# Computational notebook: an antibody Fv against a PilZ domain-containing protein

The target was a PilZ domain-containing protein from Sphingomonadales. The binder was an antibody Fv, with a heavy chain (HC) and a light chain (LC), each numbered sequentially as shown rather than by an antibody scheme. Structures and outcomes alike were computed, and nothing here has been tested at the bench.

Target sequence: MTSSTETTSRYQIVAQEDRCAPRASVAIPATLRPSGSSGFSVVVTDLSLAGFACQAVTGIKPGMLCWLTLPGLSGLQAEVVWNNGSMVGCAFARLLNQAVLDLVVSRYRMPQPPMG

Starting design: VH: QVQLQQSDAELVKPGASVKISCKASGYTFTDYNMHWAKQKPEQGLEWIGYIDPDDGTTKYNEKFKGKATLTADKSSSTAYMQLNSLTSEDSAVYFCKRYELTHWGQGTTLTVSS VL: DIQMTQSPASLSVSVGETVTITCRASENIDEELAWYQQKQGKSPQLLVYAADVLADGVPSRFSGSGSGTQYSLKINSLQSEDFGSYYCQHYREYPFTFGGGTRLEIK

This is the structural model for those sequences.
Amino acid sequence: MTSSTETTSRYQIVAQEDRCAPRASVAIPATLRPSGSSGFSVVVTDLSLAGFACQAVTGIKPGMLCWLTLPGLSGLQAEVVWNNGSMVGCAFARLLNQAVLDLVVSRYRMPQPPMG
Amino acid sequence: QVQLQQSDAELVKPGASVKISCKASGYTFTDYNMHWAKQKPEQGLEWIGYIDPDDGTTKYNEKFKGKATLTADKSSSTAYMQLNSLTSEDSAVYFCKRYELTHWGQGTTLTVSS
Amino acid sequence: DIQMTQSPASLSVSVGETVTITCRASENIDEELAWYQQKQGKSPQLLVYAADVLADGVPSRFSGSGSGTQYSLKINSLQSEDFGSYYCQHYREYPFTFGGGTRLEIK
Repeated sequence: MTSSTETTSRYQIVAQEDRCAPRASVAIPATLRPSGSSGFSVVVTDLSLAGFACQAVTGIKPGMLCWLTLPGLSGLQAEVVWNNGSMVGCAFARLLNQAVLDLVVSRYRMPQPPMG
Repeated sequence: QVQLQQSDAELVKPGASVKISCKASGYTFTDYNMHWAKQKPEQGLEWIGYIDPDDGTTKYNEKFKGKATLTADKSSSTAYMQLNSLTSEDSAVYFCKRYELTHWGQGTTLTVSS
Repeated sequence: DIQMTQSPASLSVSVGETVTITCRASENIDEELAWYQQKQGKSPQLLVYAADVLADGVPSRFSGSGSGTQYSLKINSLQSEDFGSYYCQHYREYPFTFGGGTRLEIK
């Protein structure tokens, strides 16, 4: 029995609950360092087993090798895949461990204290 | 297909200058920094420096400052390395390569002979 | 500058053997290290980057390992096509120096 013409897609509901997808309000403070250069403070807005996205920084180009340092973790090597002028997307050299991904995502889904 | 096509081998006299070219095709030239390396017979490779072809920014191995000058021409998608005041120690094969590590030019052999 | 010390300088080995080539960095390079193969008269070809990540199309008999200042390239079950020269290179900071190379010859 359907009482309205509006239909919620099962795929939309599943996508909303996908634990691998970053939330729109999630922000992970990090350092992005191109190999051979100083690092830049960035905010990671999308994180998966295979890669991440953050705001574009000066001099970052597709094909560059870089190092991402997330809070409390060892650095992660990656390659810049795209840059659209405001954001860059990068692929990790090695897939992340699922447990590491889950830990980082759970920690940064909620507002952080100003100290963080 | 990404290609880096270098200029032909050079035979030059001591004291002269030479300009080696590296023509890029199959990708957007200004998207990648272009690196250069030197390889002497029986010795390893030495990194010379790079150029950002978008804005002309360069960085040199201190050993090659004053010896090598890197330039790029966006309109022809060509990077250049000029070597000055040549001596027999400059005899080597010179490679261009994209920063991303996988694409190298075929090499240009320079022979400096009196 | 970070110096790369590569050993051995040369090896004479038979097809089917296992070979290990090492590179030591003068300071920590945090796995920012590549391995190249170079055939006589050709340009170098990337085998490994990030210390242990195989480049596309590289046979699985090649493997890289290491951390900090100590790194290795291992070739299992050597094939006749594997002889040539091998070089490591760090890309931690400029200048991106290379190891001295290893010439691998078939006995």

The site posed a mixed chemical problem. Target residues Arg33, Lys61 and Arg94 carried positive charge, Leu65, Met64 and Trp67 offered greasy surface, and Gly36 and Gly63 had no side chains to grip. In the starting model, HC Asp52 formed a salt bridge with Lys61, LC Glu32 with Arg33, and LC Glu31 and Asp52 with Arg94. Aromatic side chains covered much of the rest. Each design below was compared with the current lead, at first the starting design.

## 1. LC aspartate 52 to tyrosine

Our model estimated that LC aspartate 52 to tyrosine greatly diminished binding, so the lead stayed. Asp52, in CDR-L2, had formed a salt bridge with the target's Arg94. With tyrosine there, the model reached no binding arrangement it could trust, so there were no new contacts to read. The likely reason is charge: tyrosine is neutral and cannot replace a salt bridge to arginine.

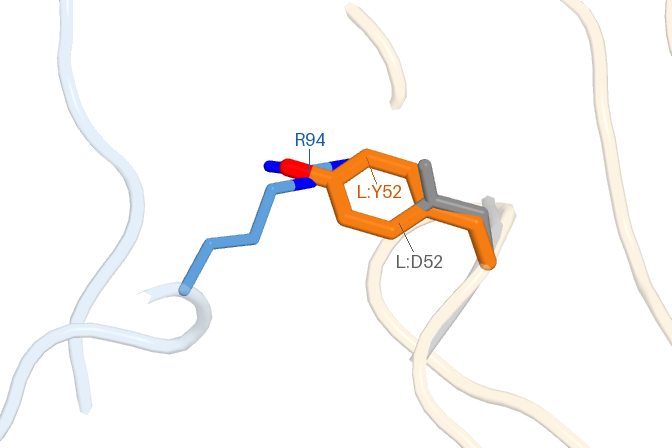
LC aspartate 52 to tyrosine laid onto the earlier design's pose, with the old side chain gray, the new one orange and target Arg94 blue. Each close-up shows one of several predicted models, with close polar atoms joined by dashes; the text follows the consensus of the predictions, so the two can differ.

## 2. LC tyrosine 91 to threonine

LC tyrosine 91 to threonine was evaluated for its effect on predicted binding, and the call was strongly unfavorable. The lead was kept. Tyr91, in CDR-L3, had rested against the target's Leu65 and hydrogen-bonded to Gln77. No reliable pose emerged for the mutant. Threonine keeps a hydroxyl but has no aromatic ring, so lost contact area probably mattered.

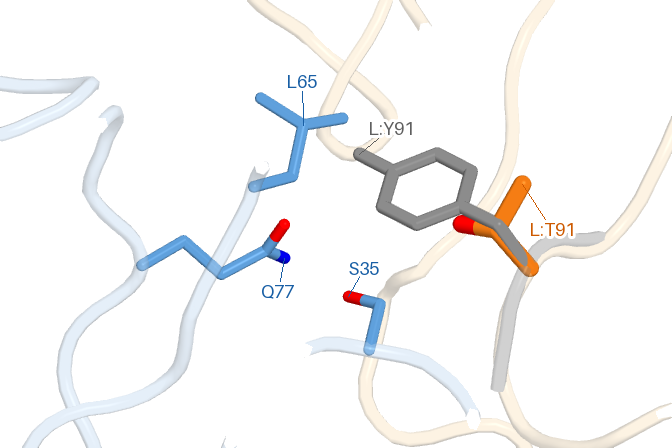
LC tyrosine 91 to threonine laid onto the earlier design's pose, with target Ser35, Leu65 and Gln77.

## 3. HC tyrosine 99 to phenylalanine, with LC tyrosine 94 to arginine

My guess, following the model, was that HC tyrosine 99 to phenylalanine together with LC tyrosine 94 to arginine weakened binding severely. The lead did not change. HC Tyr99, in CDR-H3, had covered the target's Gly63 and Met64, while LC Tyr94, in CDR-L3, had lain against Gly36. Neither mutant residue could be placed with confidence. Arginine brought positive charge to a side of the site that already held Arg33, a plausible problem, but the pair could not show which mutation did the harm.

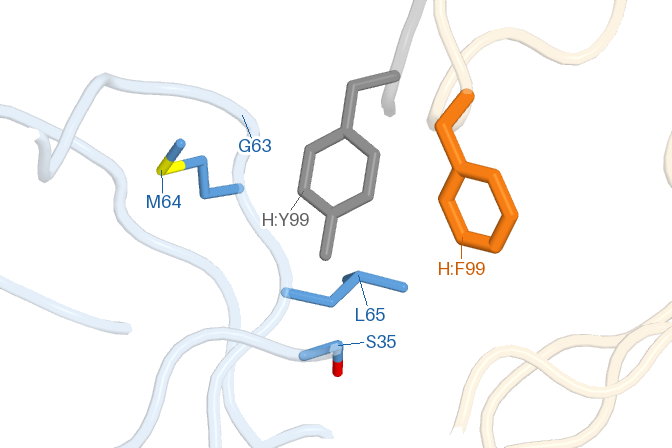
HC tyrosine 99 to phenylalanine laid onto the earlier design's pose, with target Ser35, Gly63, Met64 and Leu65.

## 4. HC asparagine 33 to aspartate, with LC aspartate 52 to glutamate

Comment attached to HC asparagine 33 to aspartate with LC aspartate 52 to glutamate: the pair seemed, by prediction, to hurt binding badly. The lead stood. HC Asn33, in CDR-H1, had made only slight contact with the target's Lys61 and Met64; LC Asp52 held the salt bridge to Arg94. The model again lost a dependable pose. Glutamate keeps the negative charge but is longer, so charge alone may not satisfy LC position 52. The accompanying HC mutation leaves that uncertain.

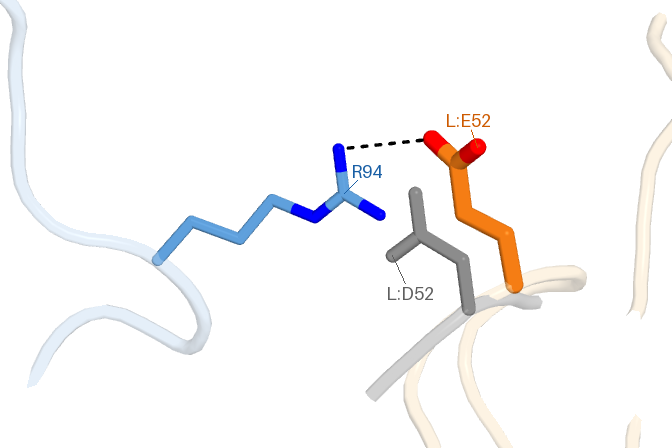
LC aspartate 52 to glutamate, with target Arg94.

## 5. HC aspartate 52 to glutamate, with LC phenylalanine 96 to tyrosine

Predicted outcome of HC aspartate 52 to glutamate with LC phenylalanine 96 to tyrosine: the complex with the target was strongly destabilized, and the lead remained. HC Asp52, in CDR-H2, had paired with the target's Lys61, and LC Phe96, in CDR-L3, had sat against Gly36. No trustworthy contacts replaced these. Both mutations were conservative, one adding length and the other a hydroxyl. Either might have fitted poorly, and the design could not separate them.

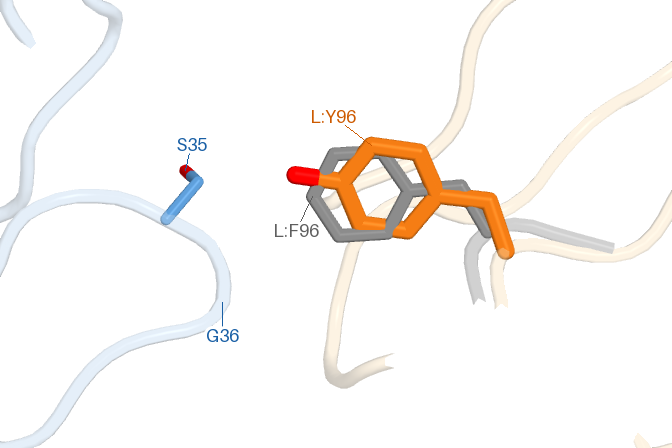
LC phenylalanine 96 to tyrosine laid onto the earlier design's pose, with target Ser35 and Gly36.

## 6. HC asparagine 33 to proline

So, the HC asparagine 33 to proline variant versus the current lead: the variant was predicted to bind more weakly, and it was set aside. Asn33 had touched the target's Lys61 and Met64 only lightly, and proline gave no pose worth trusting. Since little direct contact was at stake, proline's rigid backbone may have disturbed the CDR-H1 loop.

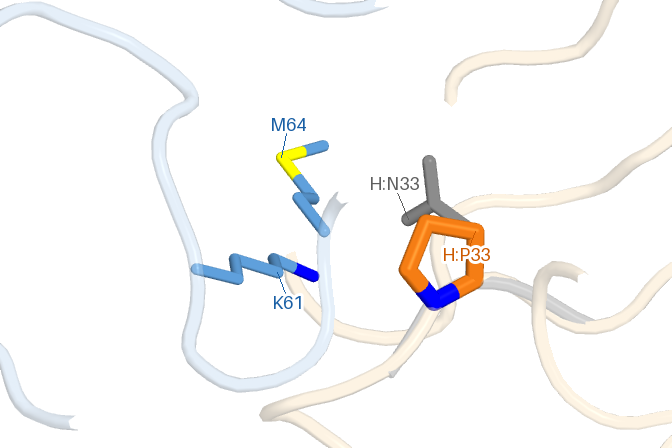
HC asparagine 33 to proline laid onto the earlier design's pose, with target Lys61 and Met64.

## 7. HC tyrosine 32 to glycine

Our model estimated that HC tyrosine 32 to glycine boosted binding, and this design became the current lead. Tyr32, in CDR-H1, had covered the target's Pro62 and Gly63; Gly32 only grazed Lys61 and Pro62. The whole pose shifted, however, and HC Glu100 gained contact with Met64 and a side-chain hydrogen bond to the backbone of Leu65. Removing a bulky side chain may have allowed that closer fit elsewhere.

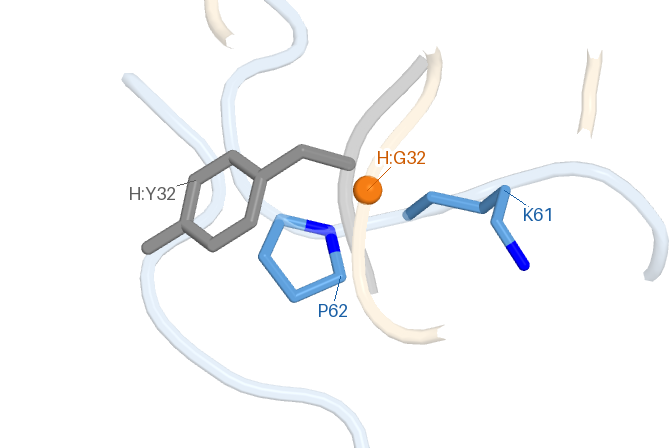
HC tyrosine 32 to glycine, with the old binder laid onto the new pose and target Lys61 and Pro62 drawn.

## 8. LC tyrosine 94 to serine

LC tyrosine 94 to serine was evaluated against the new lead, and the predicted call was strongly unfavorable. The lead was retained. Tyr94 had lain against the target's Gly36, and with serine no credible pose was found. Serine is small and has no ring, so it probably left that glycine surface uncovered.

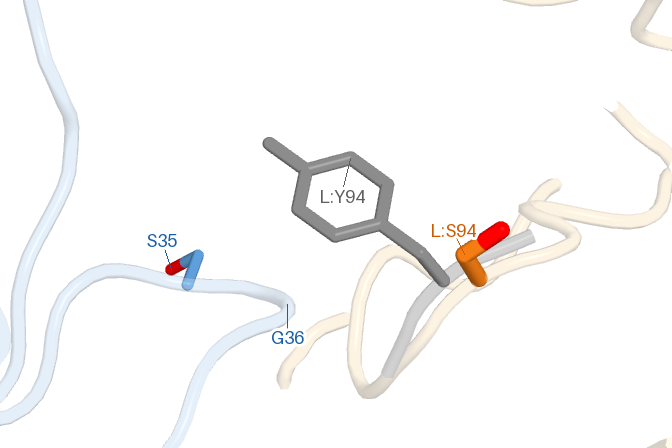
LC tyrosine 94 to serine, with target Ser35 and Gly36.

## 9. LC aspartate 52 to threonine, with LC tyrosine 94 to glycine

My guess, from the computed ranking, was that LC aspartate 52 to threonine with LC tyrosine 94 to glycine weakened binding by a wide margin. The lead held. The first mutation removed the negative charge that faced the target's Arg94; the second removed the ring against Gly36. The model offered no usable pose. Both losses could plausibly hurt, but their shares could not be divided.

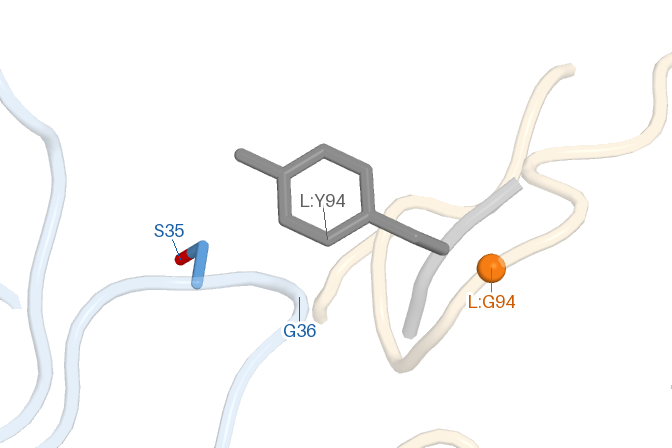
LC tyrosine 94 to glycine, with target Ser35 and Gly36.

## 10. HC aspartate 52 to serine, with LC tyrosine 91 to tryptophan

Comment attached to HC aspartate 52 to serine with LC tyrosine 91 to tryptophan: the pair seemed very damaging to predicted binding, and the lead was unchanged. HC Asp52 had both touched and salt-bridged the target's Lys61. LC Tyr91 had contacted Leu65, hydrogen-bonded to Gln77, and bonded through its backbone to Ser35. Neither replacement was placed reliably. Serine lacks the charge to pair with lysine, and tryptophan is bulkier without tyrosine's hydroxyl; the combined result assigned no blame.

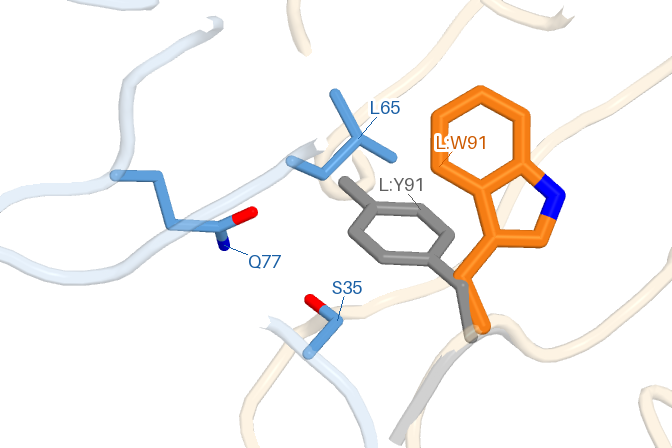
LC tyrosine 91 to tryptophan laid onto the earlier design's pose, with target Ser35, Leu65 and Gln77.

## 11. HC glutamate 100 to aspartate

Predicted outcome of HC glutamate 100 to aspartate: the complex with the target was strongly destabilized, and the lead stayed in place. Glu100, in CDR-H3, had rested on the target's Met64 while its side chain hydrogen-bonded to the backbone of Leu65. Aspartate yielded no confident arrangement. It carries the same charge on a shorter side chain, so reach was the likely shortfall.

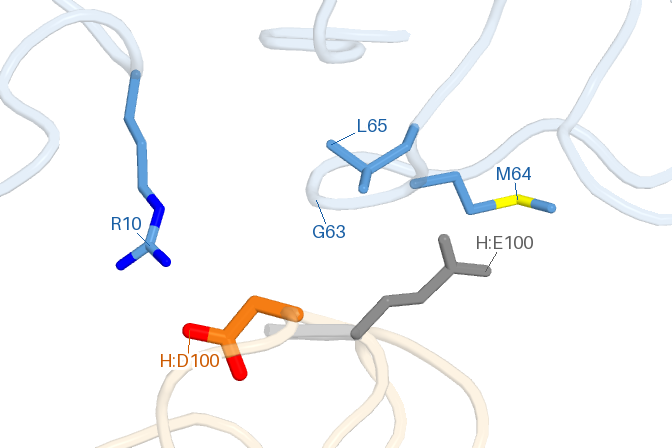
HC glutamate 100 to aspartate, with target Arg10, Gly63, Met64 and Leu65.

## 12. HC threonine 102 to serine, with LC tyrosine 49 to isoleucine

So, the variant with HC threonine 102 to serine and LC tyrosine 49 to isoleucine versus the current lead: the two were predicted to bind about equally, and the lead was not replaced. HC Thr102 had only brushed the target's Glu6, and Ser102 had no steady contact. LC Tyr49, a framework residue, had met Ala93; Ile49 met the target's Tyr11 instead. LC Tyr91 gained contact with Gln77, while LC Glu31 lost its backbone hydrogen bond there. These gains and losses may have roughly cancelled.

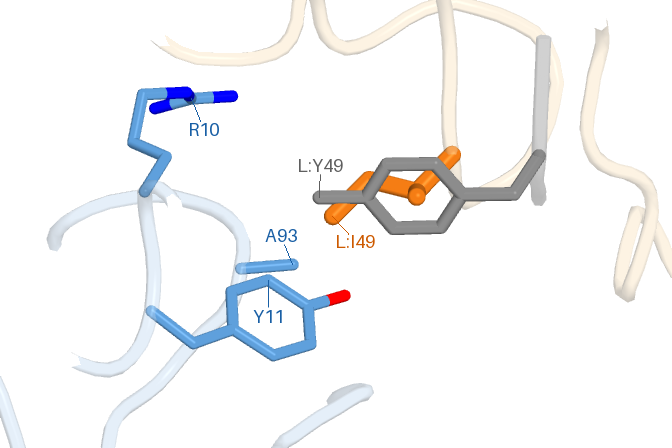
LC tyrosine 49 to isoleucine, with target Arg10, Tyr11 and Ala93.

## 13. HC tyrosine 99 to serine, with LC tyrosine 91 to arginine

Our model estimated that HC tyrosine 99 to serine with LC tyrosine 91 to arginine diminished binding, and the lead was kept. HC Tyr99 had covered the target's Gly63; Ser99 made only light contact with Gly63 and Met64. LC Arg91 likewise skimmed Ser35, Gly36 and Leu65, without the hydrogen bond to Gln77. The pose moved, and HC Glu100 came away from Met64. Losing two aromatic rings at once probably cost contact area, though neither mutation could be judged alone.

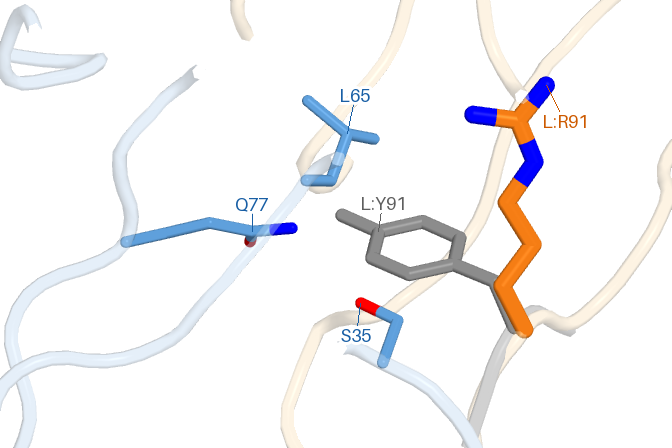
LC tyrosine 91 to arginine, with target Ser35, Leu65 and Gln77.

## 14. HC asparagine 33 to isoleucine

HC asparagine 33 to isoleucine was evaluated for its effect on predicted binding, and the call was unfavorable. The lead remained. In this lead, Asn33 had settled against the target's Lys61, whereas Ile33 made only marginal contact with it. A greasy side chain probably suited the charged lysine less well than a polar one.

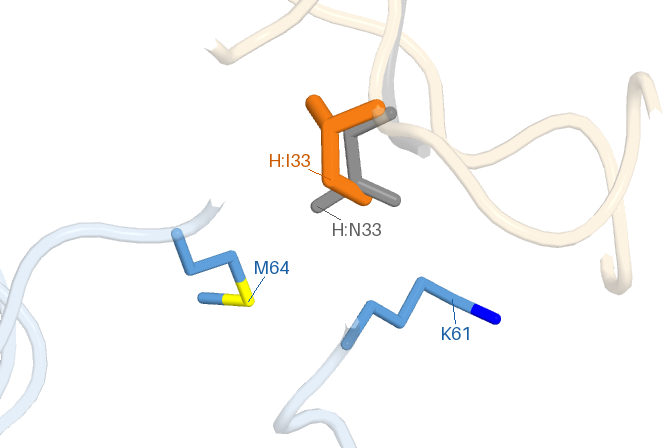
HC asparagine 33 to isoleucine, with target Lys61 and Met64.

## 15. LC tyrosine 91 to leucine

My guess, again resting on the model, was that LC tyrosine 91 to leucine weakened binding greatly, and the lead went unchanged. Tyr91 had touched the target's Leu65, hydrogen-bonded to Gln77 and used its backbone to reach Ser35. No dependable pose was recovered. Leucine is greasy enough for Leu65 but has neither ring nor hydroxyl, which probably explains the loss.

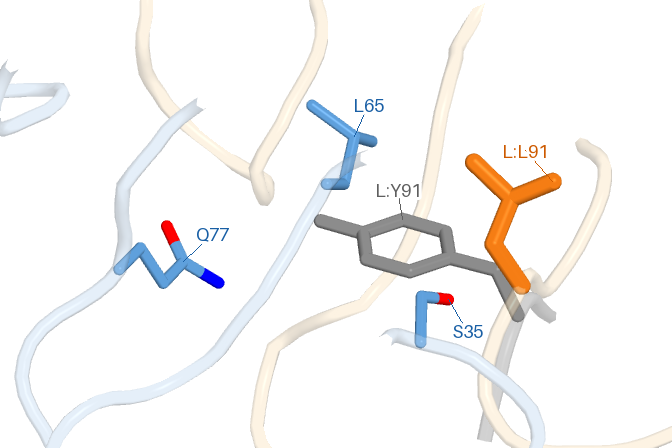
LC tyrosine 91 to leucine in the second lead, with target Ser35, Leu65 and Gln77.

## 16. LC glutamate 93 to serine, with LC tyrosine 94 to phenylalanine

Comment attached to LC glutamate 93 to serine with LC tyrosine 94 to phenylalanine: the pair seemed to help predicted binding, and this design became the current lead. Residue 93 made faint contact with the target's Gly36 before and after, and Phe94 covered the same glycine as Tyr94 had. The contacts therefore did not explain the gain, nor could it be credited to either mutation. They did suggest that the ring at 94 could work without its hydroxyl.

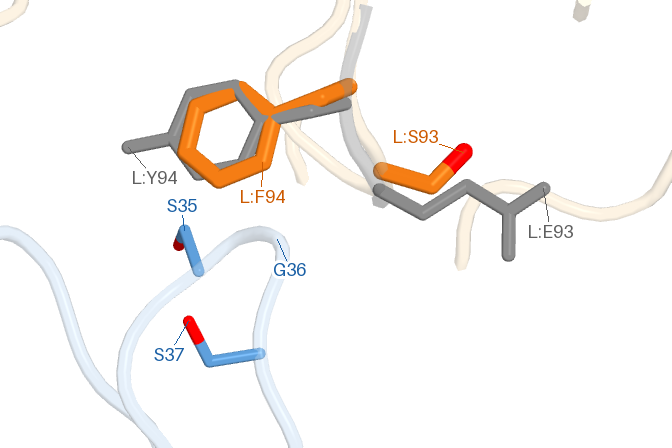
LC tyrosine 94 to phenylalanine and glutamate 93 to serine, with target Ser35, Gly36 and Ser37.

## 17. HC glutamate 100 to glutamine

Predicted outcome of HC glutamate 100 to glutamine: the complex with the target was stabilized, and this design took over as the current lead. Gln100 kept the side-chain hydrogen bond to the backbone of Leu65, added one to Ser35, and rested on Leu65 instead of Met64. LC Tyr49 also gained contact with Leu65, though LC Glu32 gave up its hydrogen bond to Ser35. Glutamine matches glutamate in length but is uncharged, which probably suited these polar and greasy neighbors.

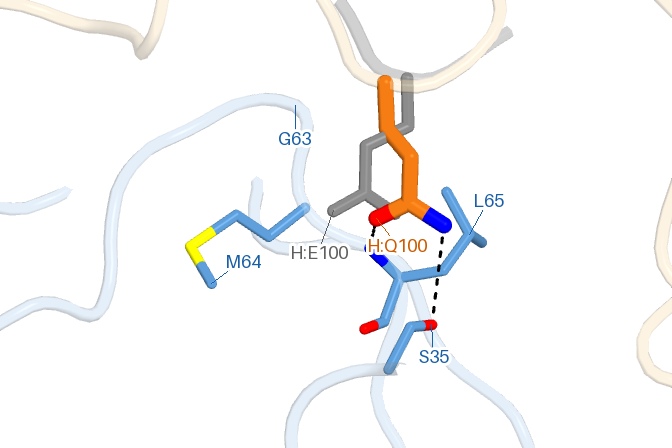
HC glutamate 100 to glutamine, with target Ser35, Gly63, Met64 and Leu65.

## 18. LC tyrosine 91 to leucine, in the new lead

So, the LC tyrosine 91 to leucine variant versus the current lead: the variant was predicted to bind more weakly, and the lead was kept. Tyr91 had contacted the target's Ser35, Leu65 and Gln77, with a hydrogen bond to Gln77. Leu91 only skimmed Ser35, Gly36 and Leu65. HC Gln100 gained contact with Met64, but LC Tyr49 lost Leu65. Leucine again lacked the ring and hydroxyl that tyrosine supplied.

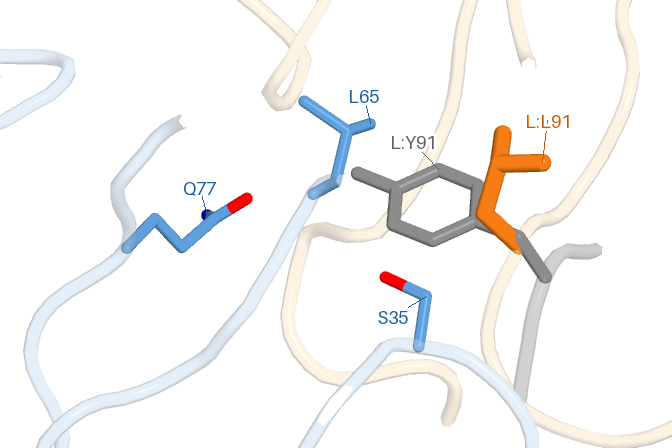
LC tyrosine 91 to leucine in the later lead, with target Ser35, Leu65 and Gln77.

## The final design

The design with HC glutamine 100 remained the overall best, predicted to bind far better than the starting design. It combined HC Gly32 and Gln100 with LC Ser93 and Phe94, and its modelled interface was confident.

Final design: VH: QVQLQQSDAELVKPGASVKISCKASGYTFTDGNMHWAKQKPEQGLEWIGYIDPDDGTTKYNEKFKGKATLTADKSSSTAYMQLNSLTSEDSAVYFCKRYQLTHWGQGTTLTVSS VL: DIQMTQSPASLSVSVGETVTITCRASENIDEELAWYQQKQGKSPQLLVYAADVLADGVPSRFSGSGSGTQYSLKINSLQSEDFGSYYCQHYRSFPFTFGGGTRLEIK

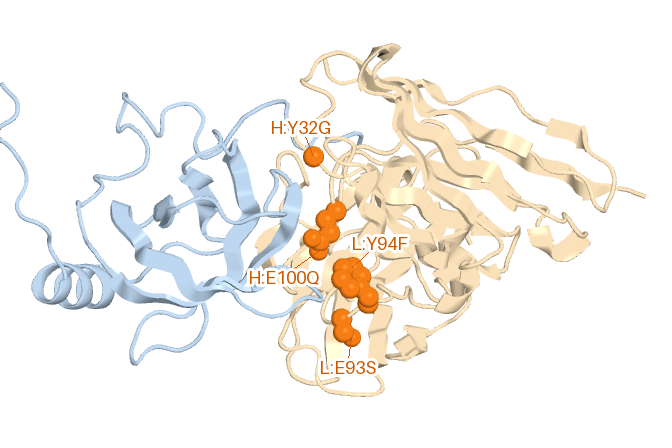
The whole final complex, with the target pale blue, the binder pale orange and the side chains that differ from the start shown as orange spheres.

## What this target wanted from a binder

The predictions favored acidic side chains opposite the target's basic residues. LC Asp52 faced Arg94, and every replacement there fared far worse, although only tyrosine was tried alone. HC Asp52 faced Lys61; glutamate and serine both accompanied large losses, but always beside a second mutation. LC Glu31 and Glu32, never mutated, kept salt bridges to Arg94 and Arg33.

In CDR-L3, the predictions favored tyrosine at LC 91, where ring and hydroxyl together served Leu65 and Gln77. Threonine and leucine failed alone, and tryptophan and arginine failed in pairs. LC 94 wanted an aromatic ring against Gly36: serine alone was very poor, while phenylalanine was accepted in a winning pair. LC Phe96 and HC Tyr99 were best left alone, on weaker evidence, since their replacements were tested only in combination.

On the heavy chain, position 100 favored a side chain long enough to reach Leu65 and neutral rather than acidic: glutamine beat glutamate, and shorter aspartate did far worse. Position 32 favored glycine over bulky tyrosine. Position 33 favored asparagine, with proline and isoleucine both worse. The things to avoid were lost negative charge opposite Arg94 and Lys61, lost aromatic rings in CDR-L3, and shortened reach at HC 100.